Student: Which sequences are we working with?

Tutor: The target is uracil-DNA glycosylase: MTITNNSWDALIQREKKKDYLNDLDWALAREYKTKKIYPPKGQIFEALKKTPKENVKVVILGQDPYHGEGQAHGMAFSVNHGVKIPPSLRNMYKELENEYDVPFSRDGNLEDWAKDGVLLLNPILTVEEGKPLSHEKLGWQRFTDEIIDELEKQDQPIVYLLWGSKAR

The starting minibinder is: MRDDETPEEFLDRVIELLRGNREVAKLLRLAKRKVERGEGSSIQVVRRGGPYIYVDDDDDDDDDEDFSEELFERQARLLQRKRRR

Predicted starting complex, target first:
């Protein structure tokens, strides 16, 4: 069974042959078994699943998944339908509202952006409940660096957005 | 990005490709204007351009203080590397 069932599976299969990802998979199995880890295991690669490699036009980089119950579903900044919009996404919406002088109101699920070519990528793809950046050292950044490197090989133009608060 | 294309021209081209999603197009235009105003933000341009980093200047919500400056800077450096030939 393929992980994304799209063009990302070749990269994922390649990385799975490497020791660091084997170690990461082992660590994740223990974490999901013994702790509350987000997103749900089947949604870890949801951003890659929704935005195939050849469709990427914009990459929005976050950091790690939301660490509250019911929030994360595998896409940076995005929350499940009906969930309170978290501060990072609210700030993004507020910036849009202020710049265009029109109300900007919508649900916090950004799947429609993903379907239109926005890769909503956290460099760290899992997190323990209530413990932001708790999985920072599991090896995720090496994996997501490979995603960025693979995108550099694509023929289409790609824009990267790093969204940070108070980065001065 | 094409050899004779400015980063602004490149960004305009991507915005046009995304005109069917008005929210994303607005986001890219906002990022472009912040870069033009010198507000310490940019949009990362892959393939030929230097990276552009969009920086949100708004007050942080005090409910979510999990931002890592170190991780942000690492990502920025990764994106600023020149492509290998």
């Amino acid at each position: 069974m393929t992980i994304t069932n799209n063009s990302w599976d070749a990269l994922i299969q390649r990385e799975k042959k490497k020791d660091y990802l084997n170690d990461l998979d082992w660590a994740l199995a223990r974490e999901y078994k013994t702790k509350k880890i987000y997103p749900p295991k089947g949604q870890i690669f949801e951003a890659l699943k929704k935005t195939p490699k050849e469709n990427v036009k914009v990459v929005i980089l976050g950091q790690d998944p939301y660490h509250g119950e019911g929030q994360a579903h595998g896409m940076a900044f995005s929350v499940n339908h009906g969930v309170k919009i978290p501060p990072s996404l609210r700030n993004m919406y507020k910036e849009l509202e202020n710049e265009y002088d029109v109300p900007f109101s919508r649900d916090g699920n950004l799947e429609d952006w993903a379907k239109d070519g926005v890769l909503l990528l956290n460099p760290i793809l899992t997190v323990e409940e209530g413990k932001p950046l708790s999985h920072e050292k599991l090896g995720w950044q090496r994996f997501t660096d490979e995603i960025i490197d693979e995108l550099e090989k694509q023929d289409q133009p790609i824009v990267y957005l790093l969204w940070g608060s108070k980065a001065r | 990005m094409r050899d004779d294309e400015t980063p602004e021209e490149f960004l305009d081209r991507v915005i046009e490709l995304l005109r069917g999603n008005r929210e994303v197009a607005k986001l890219l235009r906002l990022a472009k204007r912040k870069v033009e105003r010198g507000e310490g933000s940019s949009i990362q341009v892959v393939r030929r351009g230097g990276p552009y980093i969009y920086v949100d200047d708004d007050d942080d919500d005090d409910d979510d203080e999990d931002f890592s400056e170190e991780l942000f800077e690492r990502q920025a450096r990764l994106l600023q590397r020149k492509r290998r030939r």

All structures and binding effects here are computed, and only experiments could confirm them.

Student: Where does the binder sit?

Tutor: Its first two helices cover a hydrophobic target patch including L96, W113, V159 and L161. Its strands and third helix lie near the target's Y160 to G164. Throughout, substituted residues are the binder's and their partners are the target's. The starting design is our initial reference.

Student: What happens with K26Y, L30P and D60E? In helix 2, K26 touches Y100 and L30 packs against E95, L96 and E99. D60 has no steady partner.

Tutor: The mutant ranks lower. Y26 adds V102, but P30 leaves E95 and L96, and the binder's R37 loses its salt bridge to E99. Proline probably distorts the helix.

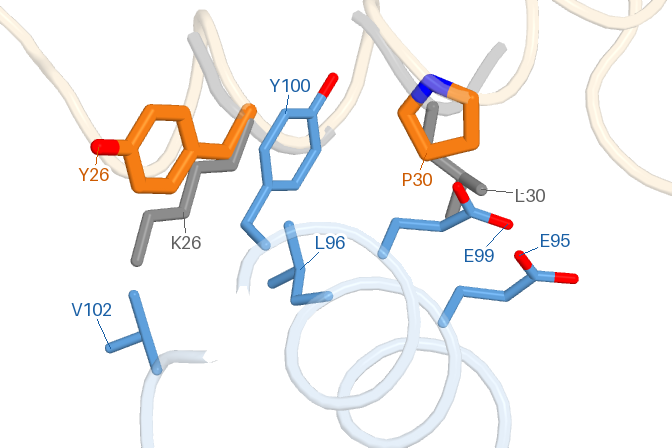
L30P and K26Y near target E95, L96, E99, Y100 and V102, with old side chains gray, new ones orange and target residues blue. In every panel, a dashed line is a polar contact in that particular model; a bond that most other predictions lack is treated as absent in the text.

Student: And E23K, D61E and S68D? E23 pairs with R106 and hydrogen-bonds to W113, D61 pairs with R90, and S68's backbone bonds to Q63.

Tutor: Predicted affinity decreases. K23 pairs with D112 instead, E61 loses R90, and D68 sits near the like-charged E136. Any of these could contribute.

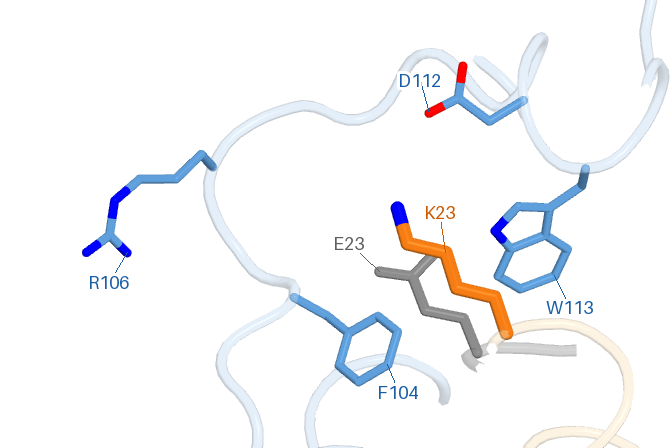
E23K beside target F104, R106, D112 and W113.

Student: What about E23D at that same position, with V46K and D58S? V46 rests on Y160, while D58 only grazes N91 and K94.

Tutor: The ranking is about the same. D23 keeps the R106 and W113 bonds, suggesting either acid serves. K46 and S58 have no steady partners.

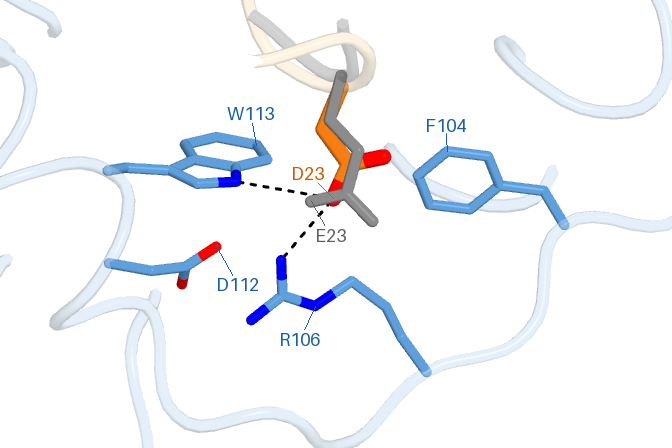
E23D beside target F104, R106, D112 and W113.

Student: How about L28M, L71M and F72R? L28 contacts V58 and L161. In helix 3, L71 meets Q63, P123 and Q141, and F72 meets L162, G164 and A167.

Tutor: They are expected to reduce affinity sharply, and the model cannot place the binder reliably. Putting a charge into F72's largely nonpolar site is a plausible, unproven cause.

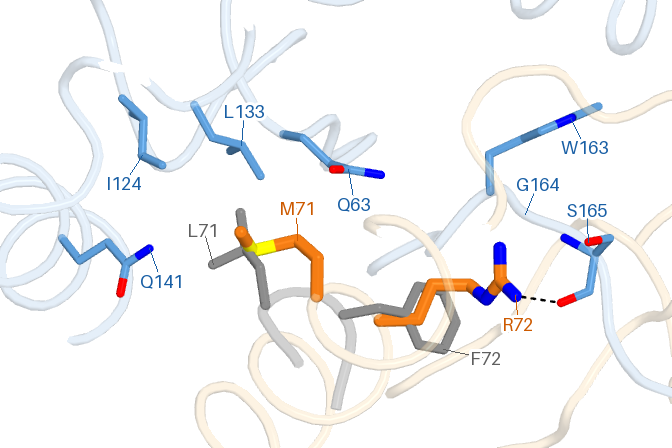
F72R and L71M with target Q63, I124, L133, Q141, W163, G164 and S165.

Student: Suppose L28I comes with R29M and V46I? R29 hardly reaches Y100.

Tutor: That ranks lower. I28 keeps leucine's partners, M29 settles on Y100, and I46 mostly leaves Y160. The contacts offer no clear explanation, though β-branched isoleucine may suit helix 2 less well.

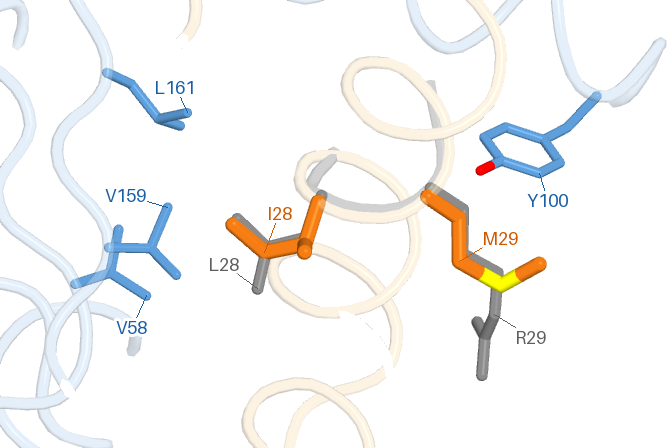
L28I and R29M with target V58, Y100, V159 and L161.

Student: What of K26L, D59I and D66N? K26 lies against Y100. In the acidic loop, D59 has no steady partner and D66 touches P132.

Tutor: Predicted affinity increases, making this the reference. L26 and N66 keep those neighbors, while I59 gains N91 and K94. Added nonpolar packing or a less crowded negative charge may help.

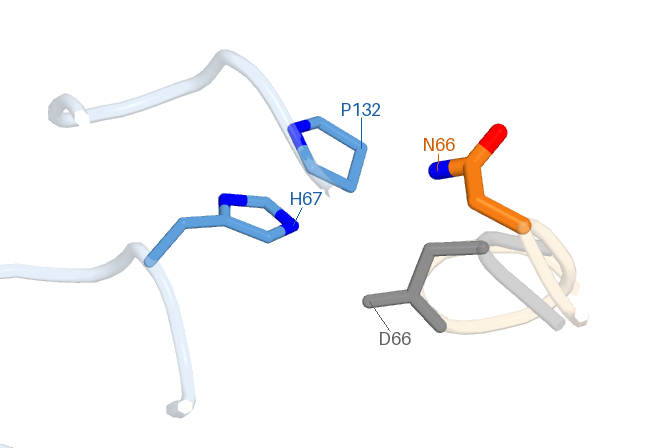
D66N near target H67 and P132.

Student: And R13Y with S41N? R13, in helix 1, touches P157; S41 makes no lasting contact.

Tutor: Predicted affinity is essentially unchanged. Y13 also touches P157 and N41 stays free, so both positions seem tolerant.

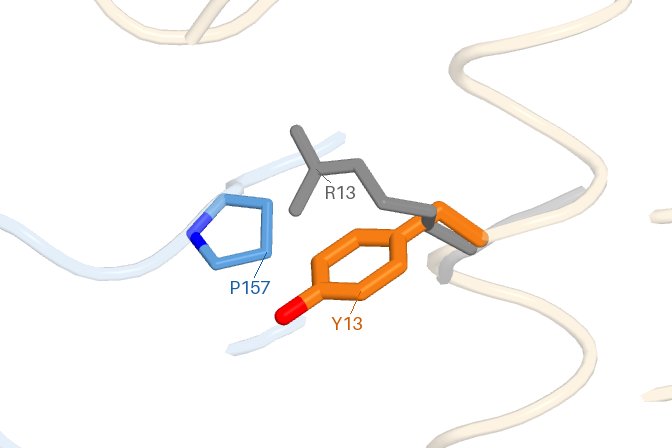
R13Y beside target P157.

Student: Then R48S, D56E and I59N? In the reference, R48 touches E152, D56 touches K166, and I59 touches N91 and K94.

Tutor: The mutant ranks about level. All those contacts fade or vanish, which suggests I59's packing is not essential.

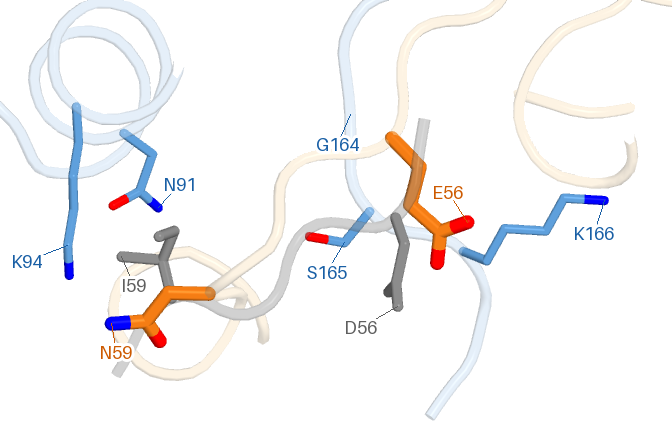
D56E and I59N with target N91, K94, G164, S165 and K166.

Student: What do P51L and D56R do? Both are in strand 2, where P51 lacks a steady partner and D56 meets K166.

Tutor: They are expected to enhance affinity greatly, and this becomes the reference. L51 forms backbone hydrogen bonds with I158 and Y160 and packs against V159. R56 bonds to S165's backbone. Leucine supplies the backbone NH that proline lacks, probably helping the strands pair, though neither substitution is isolated.

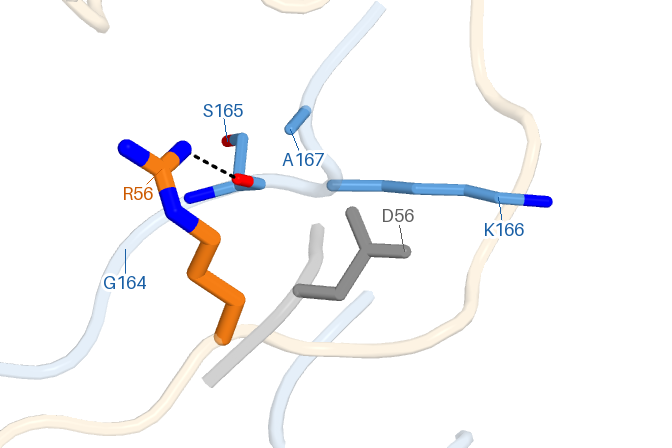
D56R with target G164, S165, K166 and A167.

Student: How about M1P, L30R and R33E? M1 is free, L30 contacts E95, L96, E99 and W163, and R33 pairs with E99.

Tutor: Predicted affinity decreases. R30 takes over the E99 salt bridge but abandons the other partners, and E33 has none. A charge pair apparently cannot replace that packing.

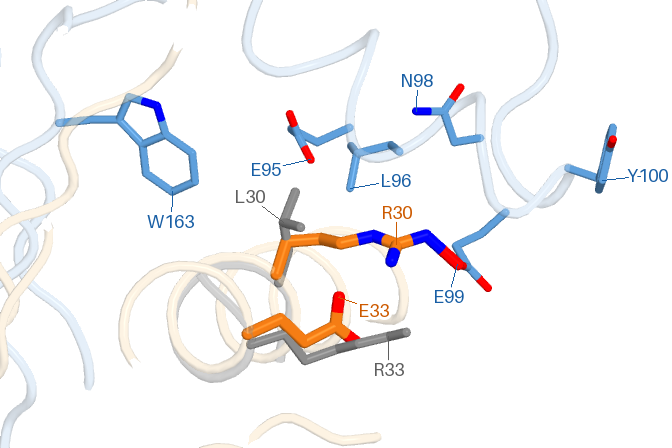
L30R and R33E with target E95, L96, N98, E99, Y100 and W163.

Student: What if L30F accompanies N21Y? N21, in the loop before helix 2, hydrogen-bonds to D116.

Tutor: This ranks far lower. F30 retains leucine's contacts, whereas Y21 loses D116. That points toward position 21, although the bulkier F30 might also strain the fit.

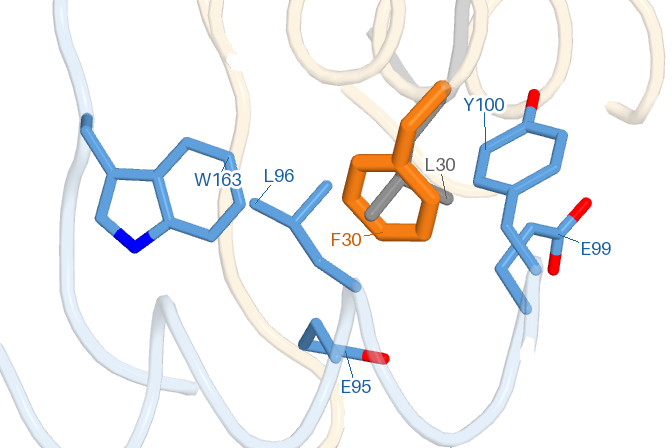
L30F with target E95, L96, E99, Y100 and W163.

Student: And G50S, I53V and Q75L? G50 skims I158 and Y160. I53 packs against V159 and L161 and pairs with the target strand. Q75 bonds to G62's backbone.

Tutor: Predicted affinity decreases steeply. S50 gains a bond to E152, but V53 loses V159 and L75 loses G62. The binder's R56 and D57 also shed contacts around G164 to K166, so the strand's end may loosen.

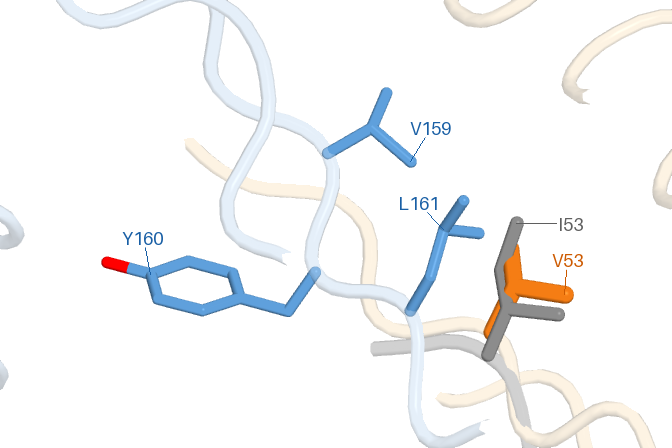
I53V against target V159, Y160 and L161.

Student: What about combining L30R, R33E and I53V, whose original residues contact L96, E99 and V159, respectively?

Tutor: The mutant ranks lower. R30 pairs with E95 but again leaves L96 and W163, E33 sits near the like-charged E99, and V53 misses V159. The milder drop suggests I53V alone does not explain the previous one.

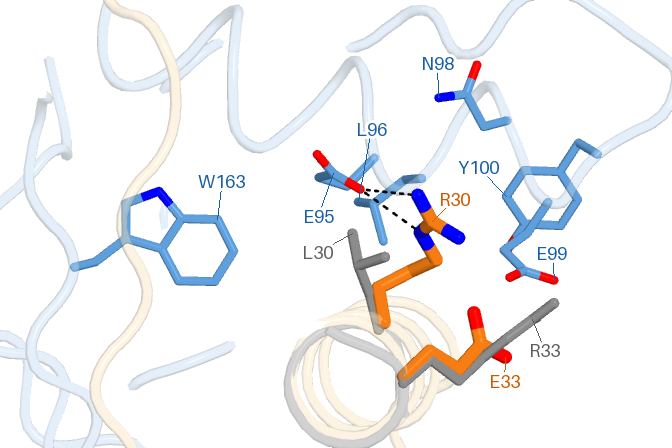
L30R and R33E with target E95, L96, N98, E99, Y100 and W163.

Student: How do R29W, F67L and K82S fare? R29 brushes Y100, loop residue F67 covers Q63, G164 and S165, and K82 pairs with D149.

Tutor: They are expected to reduce affinity. W29 gains nothing, L67 keeps only Q63, and S82 loses the salt bridge. The smaller side chains probably give up useful contacts.

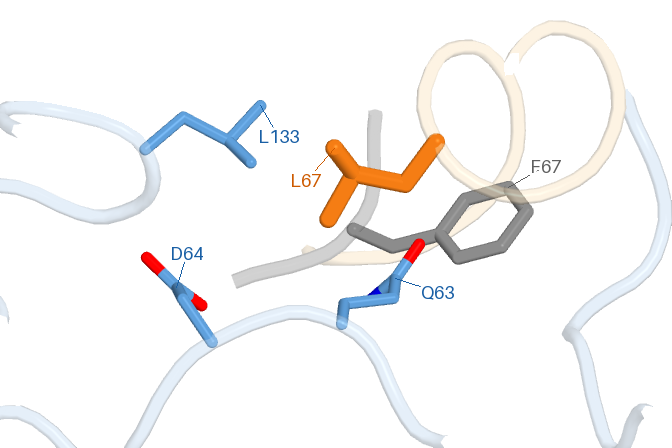
F67L with target Q63, D64 and L133, the old binder overlaid on the new pose.

Student: And R48Q, V55A and S68R? R48 touches E152. V55 touches W163 and bonds through its backbone to L162 and G164, as S68 does to Q63.

Tutor: Predicted affinity holds steady. Those contacts all survive, and R68 adds P132 and L133. Positions 55 and 68 seem to work mainly through their backbones.

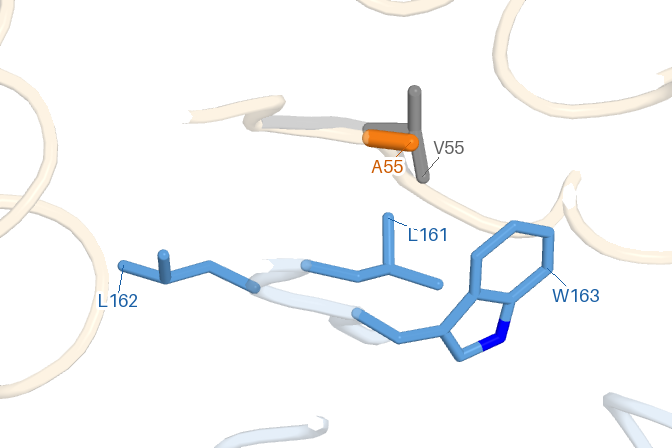
V55A with target L161, L162 and W163.

Student: What about Y52L, D57S and L78R? Y52 bonds to E152 and rests on Y160, D57 lies against E95, W163 and S165, and L78 scarcely reaches D145.

Tutor: Predicted affinity increases, so these are carried forward. L52 packs against Y160 and L162, S57 hydrogen-bonds to E95, and R78 forms a salt bridge with D145. Better matching of the target's acids is a likely contributor.

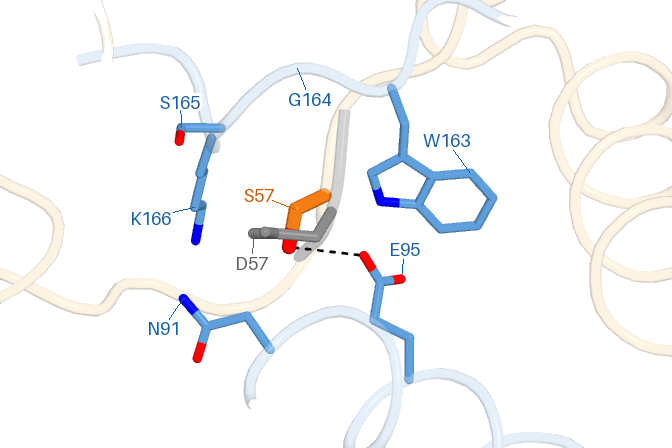
D57S with target N91, E95, W163, G164, S165 and K166.

Student: Which design is best overall?

Tutor: That mutant, which ranks far higher than the start. It carries K26L, P51L, Y52L, D56R, D57S, D59I, D66N and L78R: MRDDETPEEFLDRVIELLRGNREVALLLRLAKRKVERGEGSSIQVVRRGGLLIYVRSDIDDDDDENFSEELFERQARRLQRKRRR

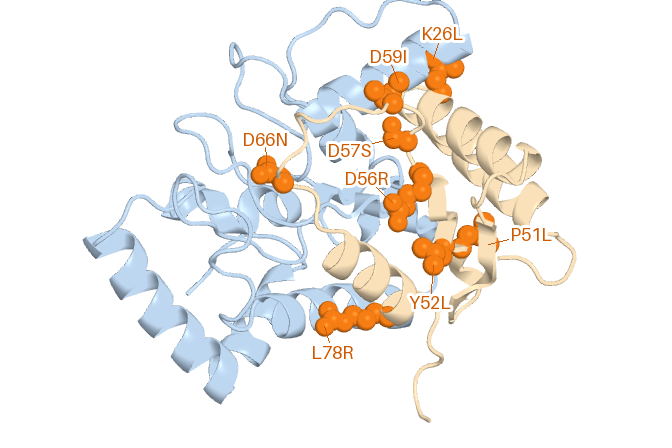
The final complex, target pale blue and binder pale orange, with side chains changed from the start as orange spheres.

Student: So what does this target want?

Tutor: The predictions favor a binder strand, positions 51 to 57, whose backbone pairs with target I158 to G164. Around it, they favor hydrophobic binder residues: L27, L28 and L30 over the target patch spanning V58, L96 and L161, I53 against V159, and aromatic F67 and F72 near G164.

At the edges, they favor binder N21 facing D116, an acid at 23 facing R106, serine at 57 beside E95, and arginines at 33 and 78 facing E99 and D145. They disfavor proline at 30 or 51, charges at 30 or 72, and tyrosine at 21. Because substitutions always come in groups, each single-position preference remains an inference.